The target is a GIY-YIG nuclease family protein from the Patescibacteria group.

Target sequence: MKYTVYVVRNRERNKIYIGYTSNLIKRLARHNKELPGKKSSFTSKMNGHWEVAYSEDHSTIEEAMAREKYLKSYRGRAFIKKIIGQ

Starting nanobody, numbered sequentially rather than by an antibody scheme: EVQLVESGGGLVQAGGSLRLSCAASGFTFSEAILTWYRQAPGKEREWVAAIDSGGGTAYADSVKGRFTISRDNSKNTVYLQMNSLKPEDTAVYYCNVLVRKTRTIYLSYWGQGTQVTVSS

Computed backbone of the complex, before any changes:
């Protein structure tokens, strides 16, 4: 099974979100979707302009979780900003 | 070098159809994840549809049932078939690709867009 660690970006609000998922395009749809009755993540409360700017594939959920944690750290976010041109 | 060239836009009356194409080069197309976005004048860019390497698809609620994303790996091309067009579909449509750069890392690239205008 493939697990994806991803970075989505809202260019107009200059915001990024880092997460992981087993189905990237469904997660992208959720980030961009306003669904009544679903308690939304941070990204679904903003206008739907989230794009995937970066991703990584991992073979286990443990690897994906560890990588997500690193990317959310100060050094990880600095790496992301550099590689996506922010 | 990654290159994306959108085409197929134009002027169409409400109720009509258009098929957008995004021809890609400079990467392994079959592994890529392809997405269509659009941006209407004075509005923020909006996600429209995505297709993954396995052919799985997802659509924005505003286009579901009217638009179909597809890919042809033999032509390195992703398509957006747009039926039952409405004036609110008027926008520049952008192709976005998530390209494999290493064994595990993917990066995002954008085309320059194609104009779709739907008159009432």
């Amino acid at each position: 099974m493939k697990y994806t660690v991803y970075v989505v970006r809202n260019r107009e609000r200059n915001k990024i979100y880092i997460g992981y998922t087993s189905n990237l395009i469904k997660r992208l749809a959720r980030h961009n979707k306003e669904l009544p009755g679903k308690k939304s993540s941070f990204t679904s409360k903003m206008n739907g302009h989230w794009e995937v700017a970066y991703s990584e594939d991992h073979s286990t959920i443990e690897e994906a979780m560890a990588r997500e944690k690193y990317l959310k750290s100060y050094r990880g976010r600095a790496f992301i900003k550099k590689i996506i041109g922010q | 070098e990654v290159q994306l060239v959108e085409s197929g836009g134009g002027l169409v009356q409400a109720g009509g159809s258009l098929r957008l194409s995004c021809a890609a080069s400079g990467f392994t197309f079959s592994e890529a994840i392809l997405t269509w976005y659009r941006q209407a004048p004075g509005k923020e860019r909006e996600w429209v549809a995505a297709i993954d390497s396995g052919g799985g698809t997802a659509y924005a609620d505003s286009v579901k049932g009217r638009f179909t994303i597809s890919r042809d790996n033999s032509k390195n091309t992703v398509y957006l078939q747009m039926n039952s067009l409405k004036p609110e579909d008027t926008a520049v449509y952008y192709c976005n690709v998530l390209v494999r750069k290493t064994r595990t890392i993917y990066l995002s690239y954008w085309g320059q867009g194609t104009q779709v205008t739907v008159s009432s």

All structures and effects on binding described here are a model's predictions, not measurements.

## Step 1: Position 106

With Tyr106 to Trp in the binder's CDR3, predicted association with the target seems to hold. Both residues form a backbone hydrogen bond with target Ser55, and both hydrogen-bond to and pack against target Asp57. The larger indole also rests on Ser55, without evident benefit, so Tyr stays.

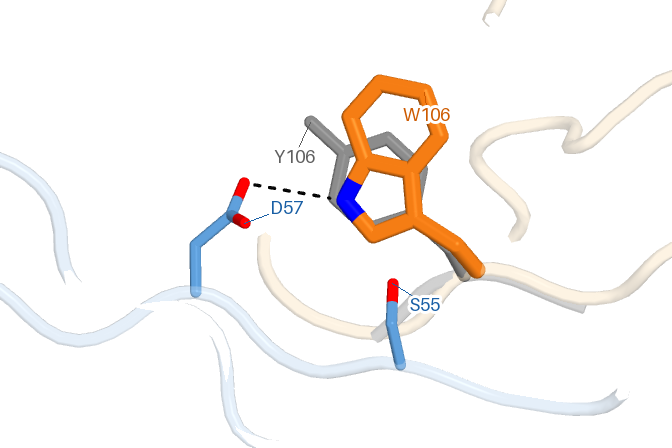
Tyr106 to Trp beside Ser55 and Asp57, with the old side chain gray, the new one orange and target residues blue. In every panel, a dashed line is a polar contact in that particular model; the text counts only contacts that most of the models share.

## Step 2: Position 106

The binder with Tyr106 to Phe should bind more avidly than the starting design. Removing the hydroxyl gives up the hydrogen bond to target Asp57, but the ring now lies against both Ser55 and Asp57, and the backbone bond survives. Packing appears to count for more here than the polar contact. Phe106 enters the working design.

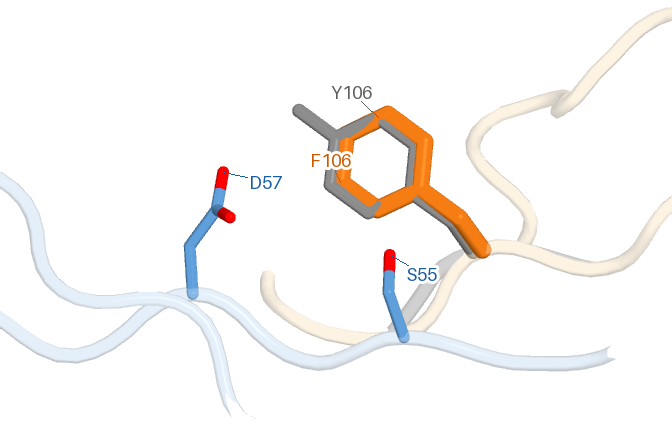
Tyr106 to Phe beside target Ser55 and Asp57.

## Step 3: Position 98

The model predicts that Leu98 to Trp, in CDR3, greatly weakens the interface. Leucine sits against Val52 on the target's strand, whereas with tryptophan the binder cannot be placed reliably. The indole may be too bulky, and Leu stays.

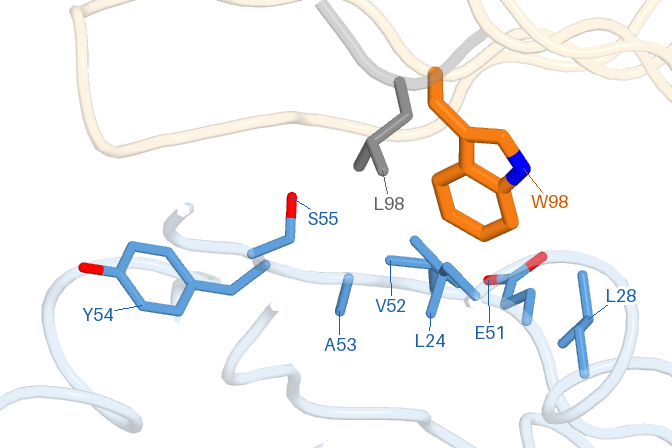
Leu98 to Trp amid target Leu24, Leu28 and Glu51 through Ser55.

## Step 4: Position 98

With Leu98 to Val, predicted association deteriorates sharply. Valine still touches target Val52, but binder Leu107 loses target Ile83. Since a larger and a smaller residue both fare badly, this site probably requires a close fit. Leu is retained.

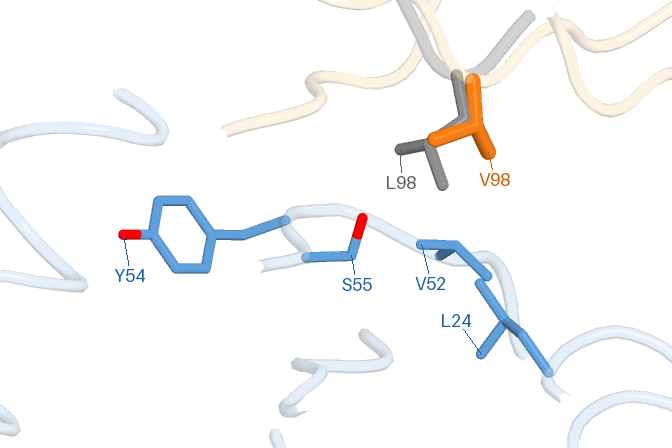
Leu98 to Val near target Leu24, Val52, Tyr54 and Ser55.

## Step 5: Positions 52 and 104

The binder with Asp52 to Gln in CDR2 and Thr104 to Tyr in CDR3 should bind far less avidly than the working design. Residue 52 still meets target Ile25, and residue 104 keeps its backbone bond with target Asp57, but binder Phe106 no longer packs on target Ser55. Neither substitution can be blamed individually, and both are dropped.

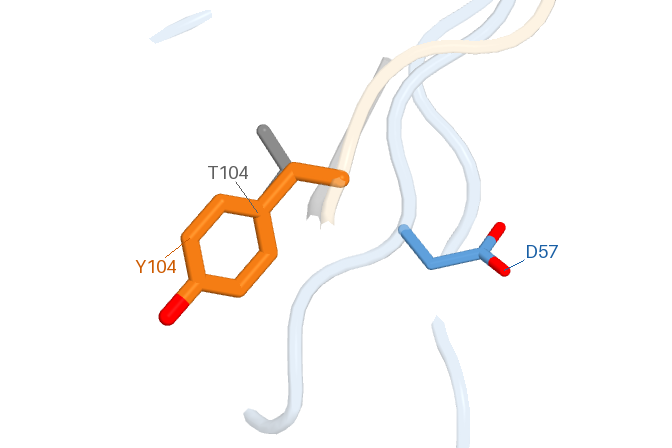
Thr104 to Tyr beside target Asp57.

## Step 6: Position 106

In the model, Phe106 to Val severely weakens the interface and is set aside. The backbone bond with target Ser55 persists, but the short side chain covers neither Ser55 nor Asp57, and binder Leu107 leaves target Ile83. A new salt bridge between binder Arg100 and Asp57 apparently cannot replace the ring's broad contact.

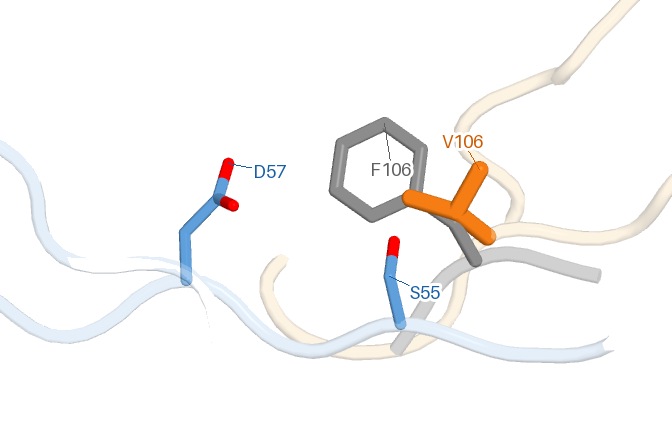
Phe106 to Val beside target Ser55 and Asp57.

## Step 7: Positions 35 and 100

With Thr35 to Ile in CDR1 and Arg100 to Tyr in CDR3, predicted association falls off steeply. Isoleucine turns a glancing contact with target Leu28 into hydrophobic packing, while tyrosine, like arginine, only grazes target Asp57. Binder Leu107 again loses target Ile83. The two effects cannot be separated, and the pair is discarded.

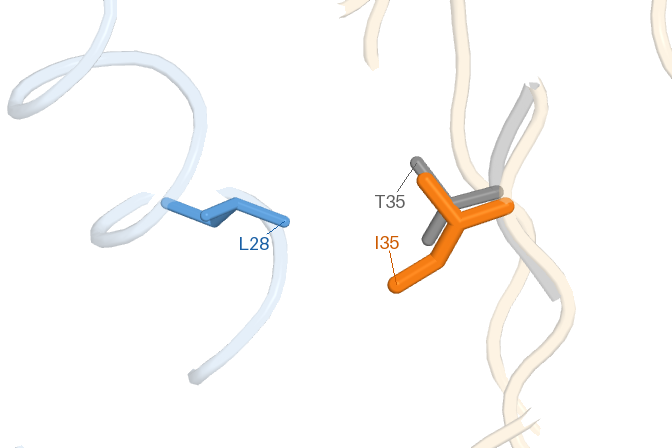
Thr35 to Ile beside target Leu28.

## Step 8: Position 107

The binder with Leu107 to Ile, in CDR3, is expected to bind less avidly than the working design. Both isomers lie against target Tyr54 and Ile83, so the contacts do not explain the decline. Branching nearer the backbone may fit less comfortably, and Leu remains.

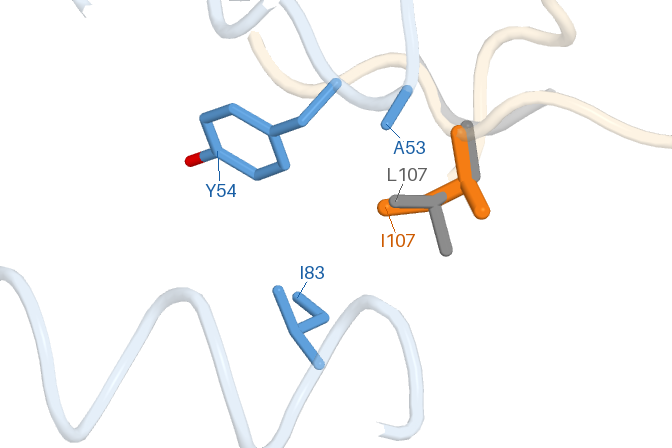
Leu107 to Ile near target Ala53, Tyr54 and Ile83.

## Step 9: Position 58

The model finds that Ala58 to Leu, in CDR2, weakens the interface. Alanine touches only Ile25 on the target's helix; leucine also reaches target Lys26 and Leu35, and binder Ala60 meets target Glu34. The added bulk may disturb the fit against the helix despite the extra contacts. Ala stays.

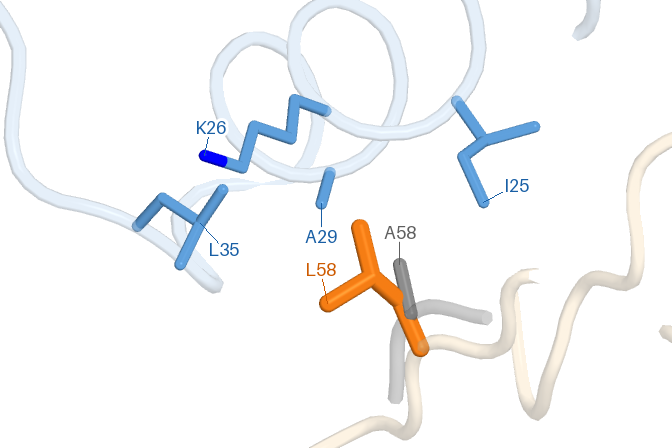
Ala58 to Leu near target Ile25, Lys26, Ala29 and Leu35.

## Step 10: Positions 53 and 104

With Ser53 to Glu in CDR2 and Thr104 to Gly, predicted association improves. Serine has no lasting partner, whereas glutamate forms a salt bridge with target Lys2. Glycine gives up threonine's backbone bond with target Asp57 and only brushes the strand, and binder Ser108 stops packing on target Ala53. Either the charge pair or a more flexible loop could account for the gain. Both substitutions join the working design.

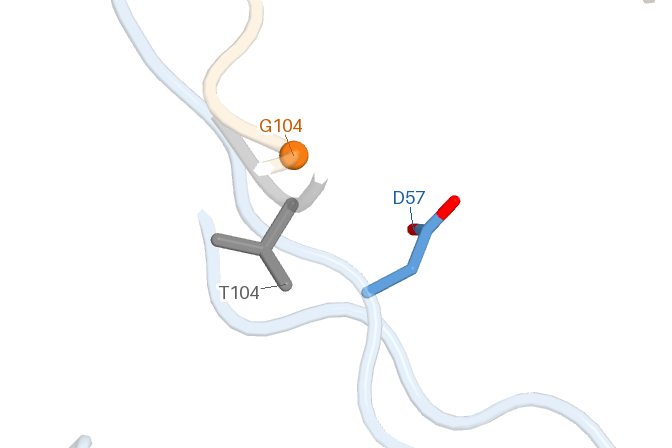
Thr104 to Gly beside target Asp57.

## Step 11: Position 108

The binder with Ser108 to Pro, in CDR3, should bind more avidly than the working design. Serine's hydrogen bond to the backbone of target Val52 gives way to proline packing on target Ala53. Binder Glu44 and Trp110 lose hydrogen bonds to target Gly48 and Glu51, respectively, and binder Leu107 comes off target Tyr54. A snug, rigid ring may outweigh these losses. Pro108 is carried forward.

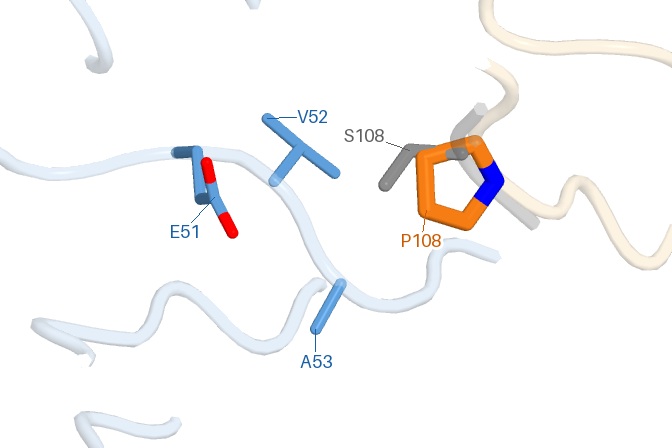
Ser108 to Pro near target Glu51, Val52 and Ala53.

## Step 12: Position 100

According to the model, Arg100 to Lys leaves the interface about as strong as before. Neither side chain makes a persistent contact with the target, and the charge is conserved, which plausibly explains the indifference. Arg is kept.

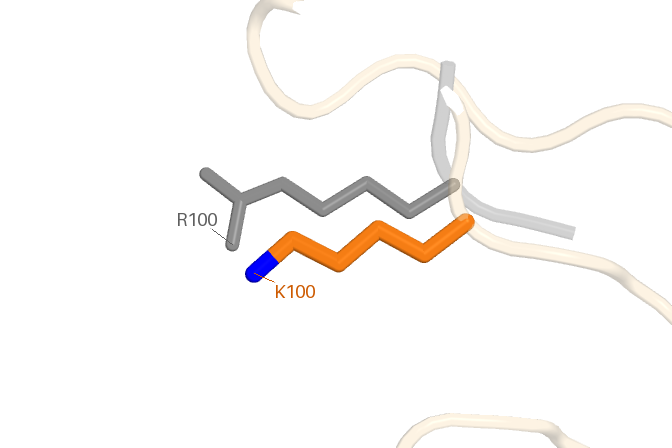
Arg100 to Lys, with no target residue near enough to be drawn.

## Step 13: Positions 33 and 108

With Ile33 to Leu in CDR1 and Pro108 to Lys, predicted association deteriorates greatly. Leucine packs on target Ile25 and Val52, where isoleucine only skims Leu24 and Ile25. Lysine trades proline's contact with target Ala53 for a salt bridge with Glu51, but approaches the target's positive Arg11.

The binder shifts, gaining some contacts while breaking the bond from its Phe106 backbone to target Ser55 and the salt bridge from its Asp61 to target Lys33. This displacement may explain the decline, though either substitution could cause it. Neither is kept.

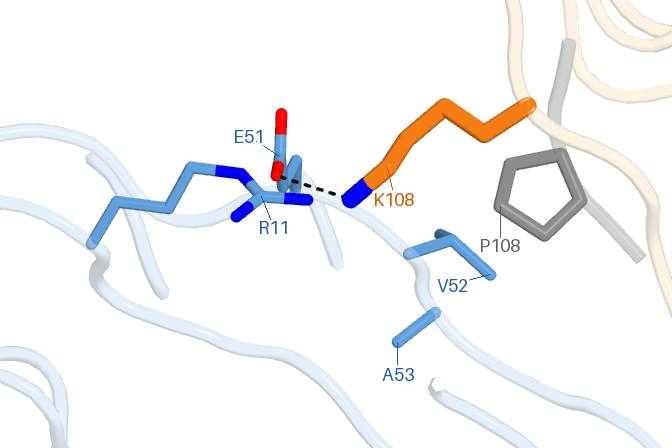
Pro108 to Lys near target Arg11, Glu51, Val52 and Ala53.

## Step 14: Position 106

The binder with Phe106 to Leu should bind less avidly than the working design. Leucine preserves the backbone bond with target Ser55 but loses the packing there. Binder Arg100 pairs with target Asp57 while nearing the like-charged target Lys2. As with valine, an aliphatic group seems a poor replacement for a flat ring, and Phe stays.

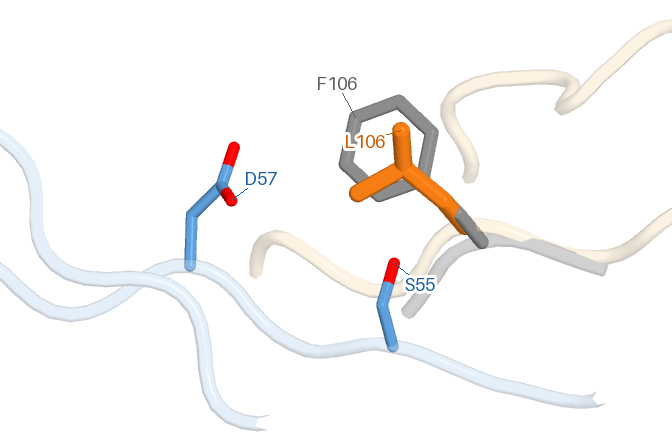
Phe106 to Leu beside target Ser55 and Asp57.

## Step 15: Position 52

The model predicts that Asp52 to Ile greatly weakens the interface. Both residues touch target Ile25, which might seem to suit a hydrophobic partner, but neighboring binder Glu53 loses its salt bridge with target Lys2. Contacts also rearrange around binder Glu44 and Arg45. Aspartate may help shape CDR2, and it is retained.

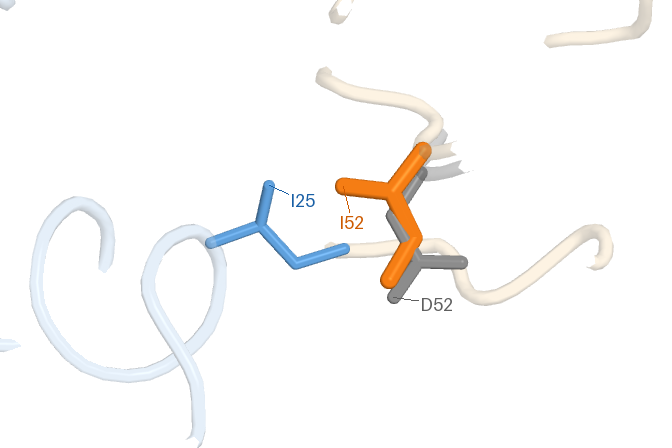
Asp52 to Ile beside target Ile25.

## Step 16: Positions 98 and 106

With Leu98 to Phe and Phe106 to Tyr, predicted association declines sharply. Phe98 spreads from target Val52 onto Ala53 and Tyr54, while Tyr106 keeps its backbone bond but packs on target Asp57 instead of Ser55. Among other changes, binder Tyr37 loses its hydrogen bond to the target's Trp50 backbone, and binder Asp61 its salt bridge with target Lys33. Earlier steps cast doubt on both substitutions, and neither is adopted.

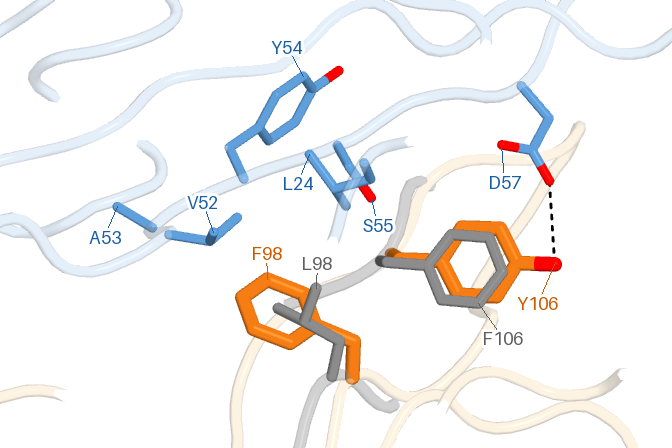
Leu98 to Phe and Phe106 to Tyr near target Leu24, Val52 through Ser55, and Asp57.

## What the target favors

The best design combines Ser53 to Glu, Thr104 to Gly, Tyr106 to Phe and Ser108 to Pro. Its modelled interface is confident, and it is predicted to bind far better than the starting nanobody.

Final sequence: EVQLVESGGGLVQAGGSLRLSCAASGFTFSEAILTWYRQAPGKEREWVAAIDEGGGTAYADSVKGRFTISRDNSKNTVYLQMNSLKPEDTAVYYCNVLVRKTRGIFLPYWGQGTQVTVSS

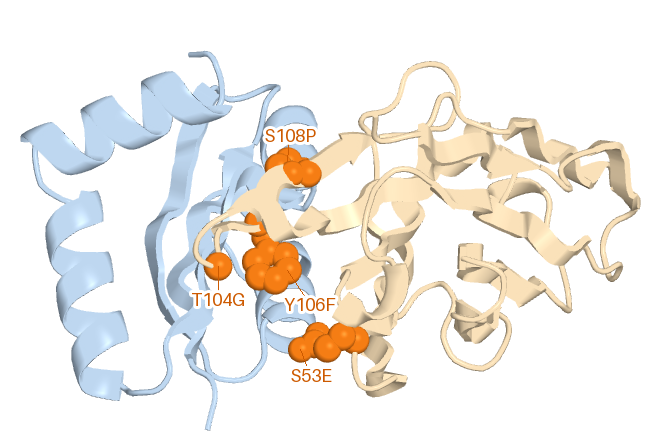
The final complex, with the target pale blue, the binder pale orange and side chains that differ from the start as orange spheres.

The predictions favor a CDR3 fitted closely along the target's strand: binder Leu98 on Val52, Pro108 on Ala53, Ile105 on Tyr54 and Phe106 on Ser55, where it also forms a backbone bond. Position 98 prefers leucine's intermediate size, 106 a plain aromatic ring, 107 leucine over isoleucine, and 108 proline over serine.

Small CDR2 residues, Ala50, Asp52 and Ala58, cover target Ile25. Binder Glu53, favored together with Gly104, pairs with target Lys2. In the binder's framework, left unvaried, Trp47 lies on target Leu28, Ala29 and Asn32, Tyr37 and Trp110 meet target Glu51, and Asp61 pairs with target Lys33.

The predictions argue against resizing residue 98, placing valine or leucine at 106, enlarging Ala58 or exchanging Asp52 for isoleucine. Extra contacts are no guarantee of better predicted binding, especially when established ones are lost in return.